Engineer: The target is azurin, a bacterial copper protein. The site is mostly loops, rich in alanine, glycine and proline, with a few larger hydrophobic and charged side chains. How does a small helical binder grip a surface with so few polar handles?

The target sequence is: MKKLMIPAIAALMSVAVFAEDAAKPADTAAAPADGACHAVAKGDDAMKFDIKEIKINKASCPEFTVEIDHVGKLPAAAMGHNVVITKTADVDAVAKEGAGAAATNYVKDGDTRVIAHTKVVGGGEKDSVTFKTDVLEAGGDYDFFCSFPGHYAVMRGKVVVE

The starting minibinder is: QPADAAAEEEERAEILEELINYIRLLRATIKYYEEYREENPDDDEDDDEVLRNLRKMIEYYREEILEDIEELAALQ

Structure prediction before any mutation:
Amino acid sequence: MKKLMIPAIAALMSVAVFAEDAAKPADTAAAPADGACHAVAKGDDAMKFDIKEIKINKASCPEFTVEIDHVGKLPAAAMGHNVVITKTADVDAVAKEGAGAAATNYVKDGDTRVIAHTKVVGGGEKDSVTFKTDVLEAGGDYDFFCSFPGHYAVMRGKVVVE
Amino acid sequence: QPADAAAEEEERAEILEELINYIRLLRATIKYYEEYREENPDDDEDDDEVLRNLRKMIEYYREEILEDIEELAALQ
């Protein structure tokens, strides 16, 4: 019988939709699920990455996900791979200082030079890390590399930040 | 000079941890080099990139072990 109460409920739902829009943070859309804010580095048993460059657009990617995909068969004990991102000038020091740090994925615990790193994986395994791109400067000089002892000399590439 | 002794002991411990890790890496790499050869008996060792790179890593780890031993000896 009182059909007029339905319009009042609809008006309250309209207010809730507006408040929900105002309360919806950009971070709920920051989890990248597509290829625009995601890169896959395939590492193999020949100690190689399949890519030489990762491109990151800061304006379109407030967060970025990098994945290590070990496409070989050798275990992490002998042919482990990760992806470590640093400034280019820091690669050698981070890799050398991490060589004894097996328990922390060959990244020295608390190393503030490391922007992001995956776990070390063996053949048939994958790992991903998501990081905020606000720490990156557009046009800055950045690298990705594998920090498994001895791999960084050949397993490395550029991170191009736009 | 307790601060100097503590710093030197920490440096020695870090080098020792690295040395032990290189020994583990060397042993594991030799093991899987031999297993890979057995599974790929027709591969020419010089033409197989996996075998070649495992050999390069064996030599690299041997060199790092020797360097760590020399560093530990210099701290005595």

Analyst: Every structure and outcome here is computed, and no binder has been made or tested. The binder's first helix lays Leu25 on target Phe148 and Pro149, while Asn21 hydrogen-bonds to Tyr106 and the Ala99 backbone. Its second helix covers target Ala46, Met47 and Gly150.

Engineer: What does swapping the binder's glutamate 18 to leucine do?

Analyst: Predicted affinity is lower. Glu18 only grazes target Lys96, Ala99 and Gly100. Leucine settles against Ala99, but binder Asn21 stops packing on Tyr106, so the gain may not cover the disturbance.

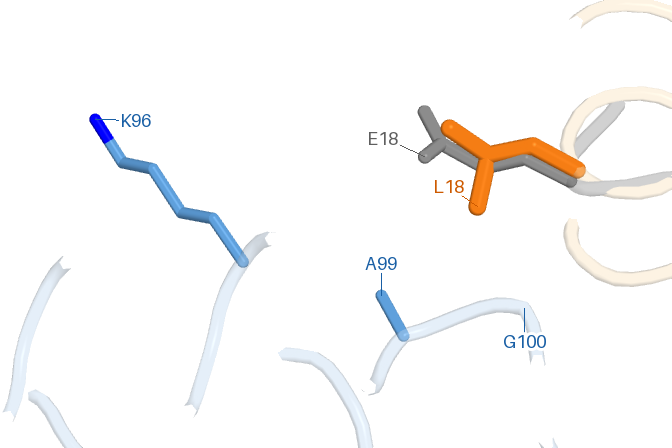
Glutamate 18 to leucine near Lys96, Ala99 and Gly100, with the old side chain gray, the new one orange and target residues blue. Throughout, dashed lines are the polar contacts of just the one model drawn; a bond that most other predictions lack is treated as absent in the text.

Engineer: And glutamate 49 to arginine?

Analyst: This is expected to be a stronger binder, and becomes the best design so far. Contact with target Ala46 survives, but a salt bridge to Lys48 gives way to neighboring like charges. The contacts don't explain the gain.

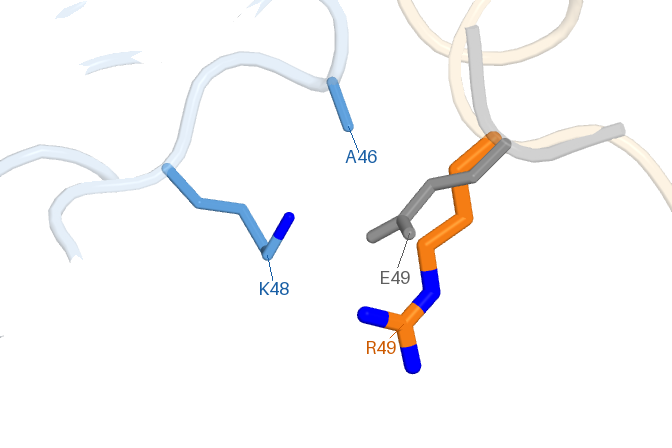
Glutamate 49 to arginine beside target Ala46 and Lys48.

Engineer: Keeping Arg49, what about glutamate 17 to aspartate, leucine 25 to tyrosine and alanine 28 to proline?

Analyst: Predicted affinity is much lower, with no reliable binding arrangement. Proline could disrupt the helix where Ala28 meets target Ala77, and tyrosine could crowd Phe148, but the swaps can't be judged separately.

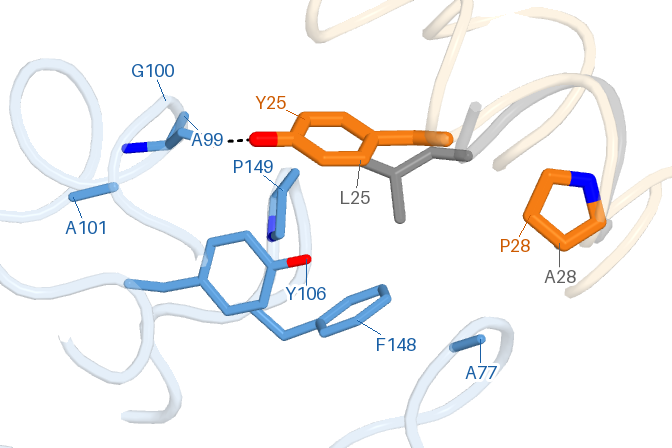
Leucine 25 to tyrosine and alanine 28 to proline near target Ala77, Phe148 and Pro149.

Engineer: Tyrosine 22 to phenylalanine?

Analyst: That design is expected to be a much weaker binder. Either ring merely brushes target Ala99 and Pro149, so the contacts leave the hydroxyl's apparent value unexplained.

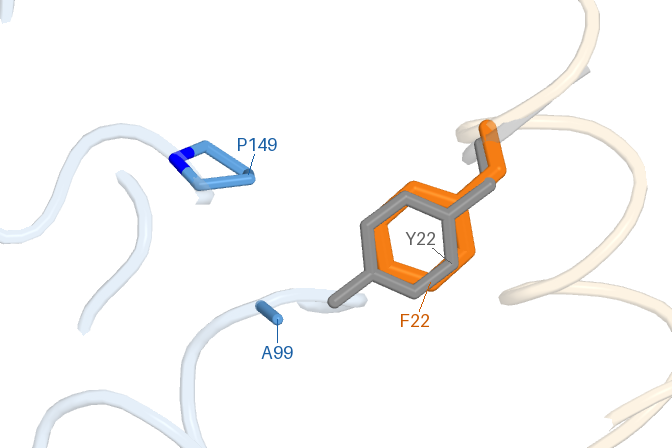
Tyrosine 22 to phenylalanine by target Ala99 and Pro149.

Engineer: How about tyrosine 32 to phenylalanine?

Analyst: Predicted affinity is far lower. Both rings lie against target Leu74, Pro75 and Ala78. The hydroxyl may suit a partly exposed edge, though no contact shows why.

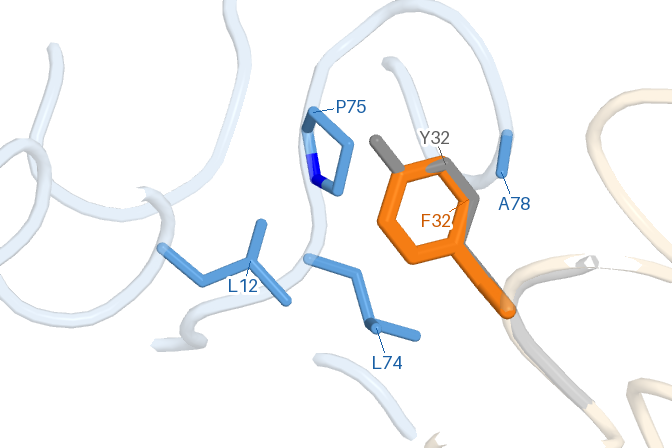
Tyrosine 32 to phenylalanine against target Leu74, Pro75 and Ala78, with the old binder laid onto the new pose.

Engineer: Take tyrosine 22 to valine, tyrosine 32 to histidine and methionine 57 to histidine together.

Analyst: The result is expected to be a far weaker binder, and its placement is uncertain. Both tyrosines go, and a polar ring replaces the methionine covering target Met47 and Gly150. Any of these could contribute.

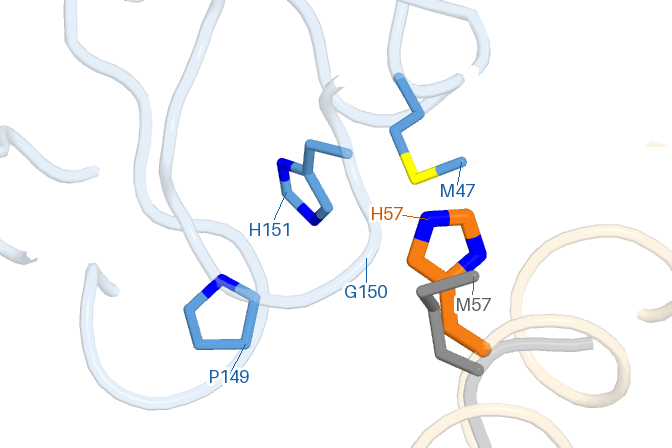
Methionine 57 to histidine near target Met47, Gly150 and His151, with the variant laid onto the earlier pose.

Engineer: What of arginine 24 to glutamine, alanine 28 to methionine and tyrosine 32 to arginine?

Analyst: Predicted affinity is sharply lower. Position 24 stays clear of the target, and Met28 adds Ala78 to its Ala77 contact, but Arg32 hardly reaches Leu74. Binder Met57 gains His151, while Leu54 loses Leu74 and Asn21 loses Tyr106. Uncovering the nonpolar Leu74 patch is one plausible cost.

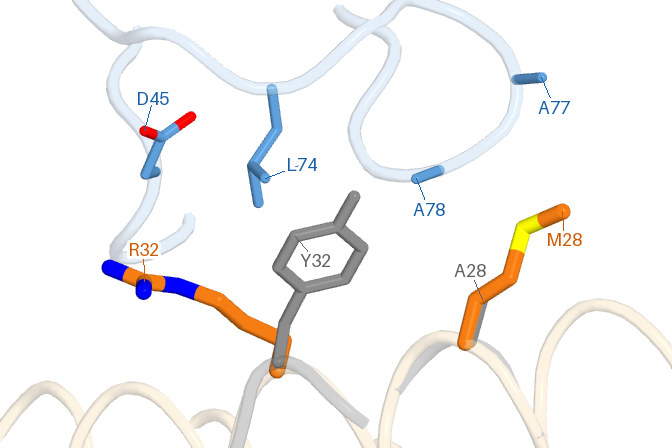
Tyrosine 32 to arginine and alanine 28 to methionine near target Leu74, Ala77 and Ala78, with the old binder laid onto the new pose.

Engineer: Asparagine 21 to isoleucine, arginine 24 to glutamate and leucine 25 to valine?

Analyst: A much weaker binder is expected. Ile21 rests on target Gly100, Ala102 and Tyr106 but cannot make asparagine's hydrogen bonds. The shorter Val25 keeps Phe148 and loses Pro149, while position 24 remains out of contact. Either loss could matter.

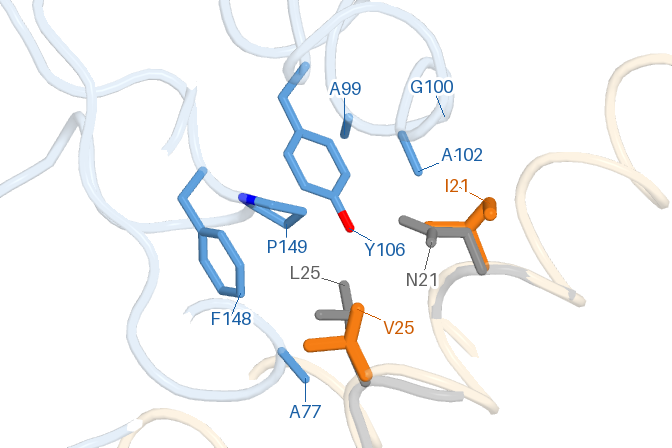
Asparagine 21 to isoleucine and leucine 25 to valine near target Ala99, Tyr106, Phe148 and Pro149.

Engineer: Suppose we combine tyrosine 22 to phenylalanine, leucine 25 to glutamate and threonine 29 to alanine.

Analyst: Predicted affinity is far lower, and no dependable complex emerges. Thr29 only skimmed target Ala78. A charge against Phe148 and Pro149 is probably unfavorable, but Phe22 is already costly alone.

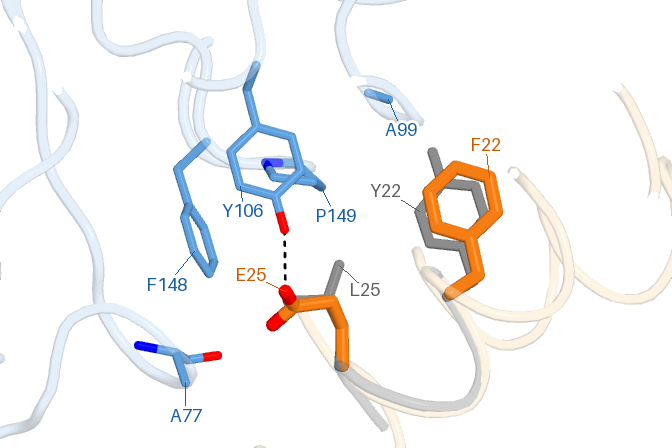
Leucine 25 to glutamate and tyrosine 22 to phenylalanine near target Ala99, Phe148 and Pro149.

Engineer: And asparagine 21 to glycine, asparagine 53 to alanine and tyrosine 61 to arginine?

Analyst: This design is expected to be a much weaker binder. Arg61 preserves tyrosine's packing and backbone hydrogen bond at target Pro149. However, Gly21 loses steady contact, and Ala53 just leans on Ala46, giving up Met47 and a hydrogen bond to the Ala46 backbone. The binder shifts, and its Val50 leaves Ala46.

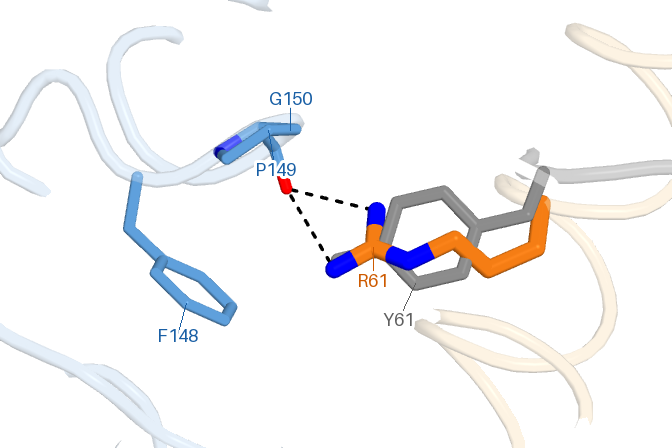
Tyrosine 61 to arginine by target Phe148, Pro149 and Gly150.

Engineer: What about asparagine 21 to phenylalanine alone?

Analyst: Predicted affinity is much lower, without a trustworthy pose. The bulky ring cannot hydrogen-bond to the target's Ala99 backbone and may not fit there.

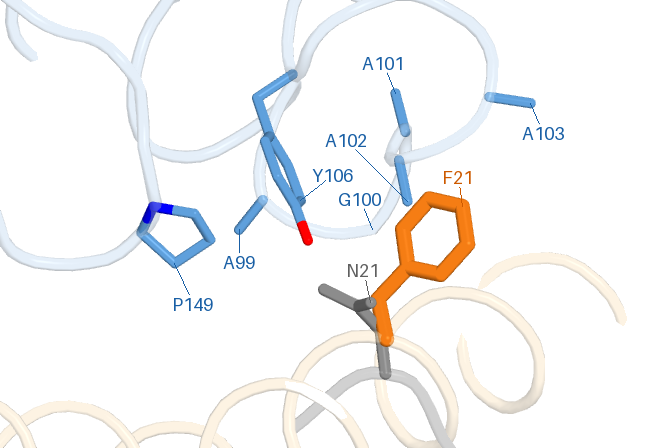
Asparagine 21 to phenylalanine near target Ala99, Gly100 and Tyr106, with the variant laid onto the earlier pose.

Engineer: Asparagine 21 to serine, asparagine 53 to isoleucine and methionine 57 to leucine?

Analyst: Predicted affinity is higher, making this the best design so far. Ser21 gives up target Tyr106 but keeps the Ala99 hydrogen bond and, along with binder Glu17, packs against Gly100. Ile53 trades its hydrogen bond for hydrophobic contact with Ala46 and Met47, and Leu57 still covers Met47 and Gly150. A compact donor and nonpolar packing plausibly suit these spots, though no swap earns the credit alone.

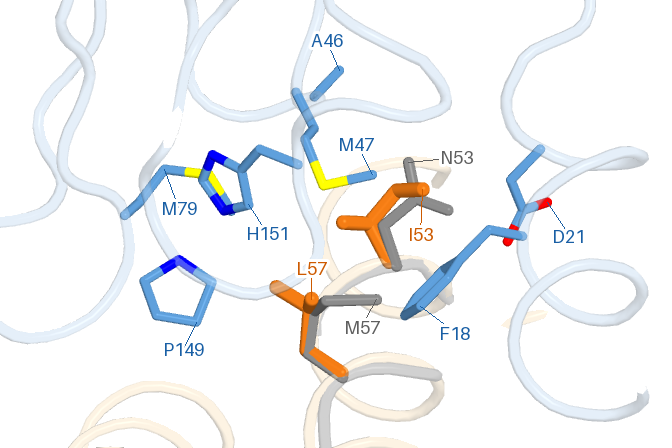
Methionine 57 to leucine and asparagine 53 to isoleucine near target Ala46 and Met47, with the old binder laid onto the new pose.

Engineer: Carrying those forward, what about glutamate 18 to threonine, leucine 57 to tyrosine and tyrosine 60 to glutamine?

Analyst: Expect a far weaker binder. Thr18 remains peripheral, Tyr57 keeps leucine's partners, and binder Tyr22 gains target Pro149. Gln60, though, lets go of Gly150. Glycine leaves its backbone open to a flat ring, so losing that cover may contribute.

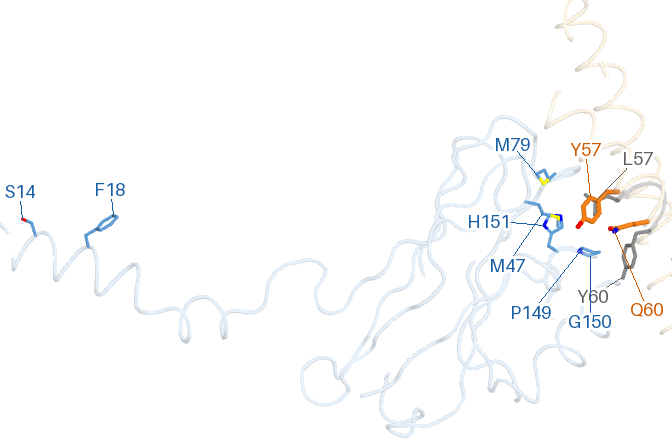
Leucine 57 to tyrosine and tyrosine 60 to glutamine near target Met47 and Gly150.

Engineer: Lysine 56 to phenylalanine?

Analyst: Predicted affinity is about the same, so the swap isn't kept. The binder moves, but neither side chain holds a lasting contact with the target.

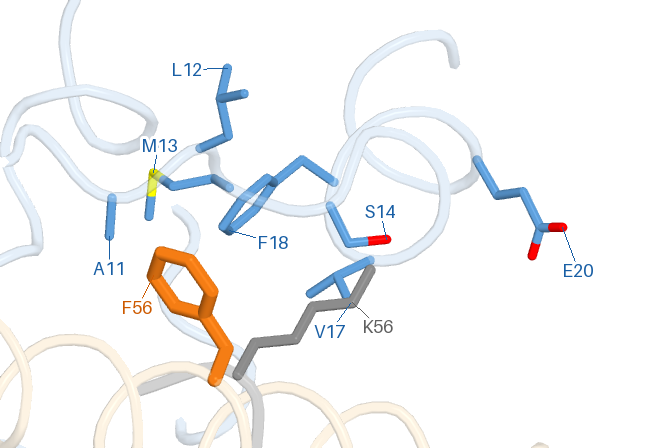
Lysine 56 to phenylalanine, with target Met13, Val17 and Phe18 drawn.

Engineer: Glutamate 10 to lysine, glutamate 18 to lysine and arginine 37 to lysine?

Analyst: Predicted affinity is essentially unchanged, and the best design so far stands. Positions 10 and 37 stay off the interface. Lys18 lies more closely against target Ala99 and Gly100, without evident benefit.

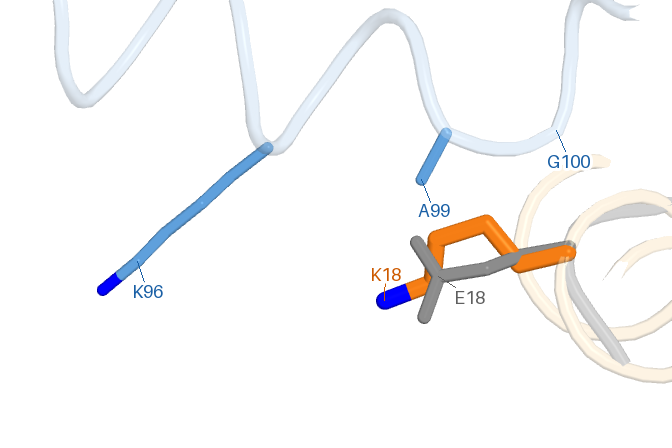
Glutamate 18 to lysine near target Lys96, Ala99 and Gly100.

Engineer: And glutamate 18 to lysine by itself?

Analyst: It is expected to be neither a stronger nor a weaker binder, and isn't kept. Lysine rests on target Gly100, which glutamate only grazed. This edge seems to accept either charge.

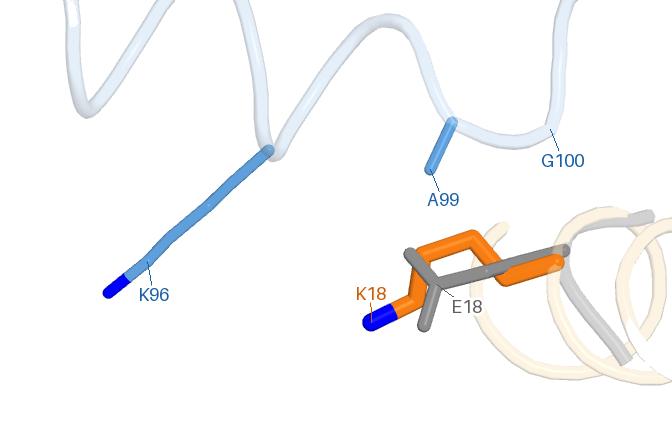
Glutamate 18 to lysine alone, beside target Lys96, Ala99 and Gly100.

Engineer: Which design is best overall?

Analyst: The one with Ser21, Arg49, Ile53 and Leu57. Its predicted affinity is higher than the start's, and its confidently modelled interface also has a salt bridge from binder Glu14 to target Lys108.

Its sequence is: QPADAAAEEEERAEILEELISYIRLLRATIKYYEEYREENPDDDEDDDRVLRILRKLIEYYREEILEDIEELAALQ

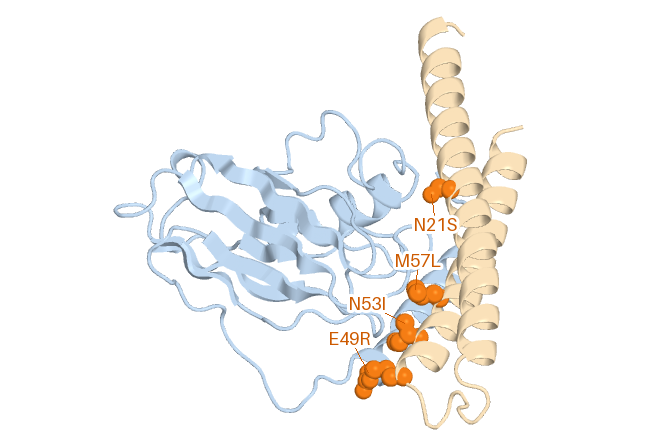
The final complex, with the target pale blue, the binder pale orange and side chains differing from the start as orange spheres.

Engineer: So what does this target want from a binder?

Analyst: The predictions favor close nonpolar packing anchored by hydrogen bonds to the target's backbone. On the first helix, that means a small donor at 21 for Ala99, leucine at 25 for Phe148 and Pro149, and tyrosines at 22 and 32, where even phenylalanine is costly. On the second, they favor arginine over glutamate at 49, aliphatic side chains at 50, 53, 54 and 57 across Ala46, Met47 and Leu74, and tyrosines at 60 and 61 over Gly150 and Pro149. Several of these preferences rest only on contacts or combined swaps.

They argue against a bulky ring at 21 and leucine at 18 and, less certainly, against charges at 25 or 32 and proline at 28.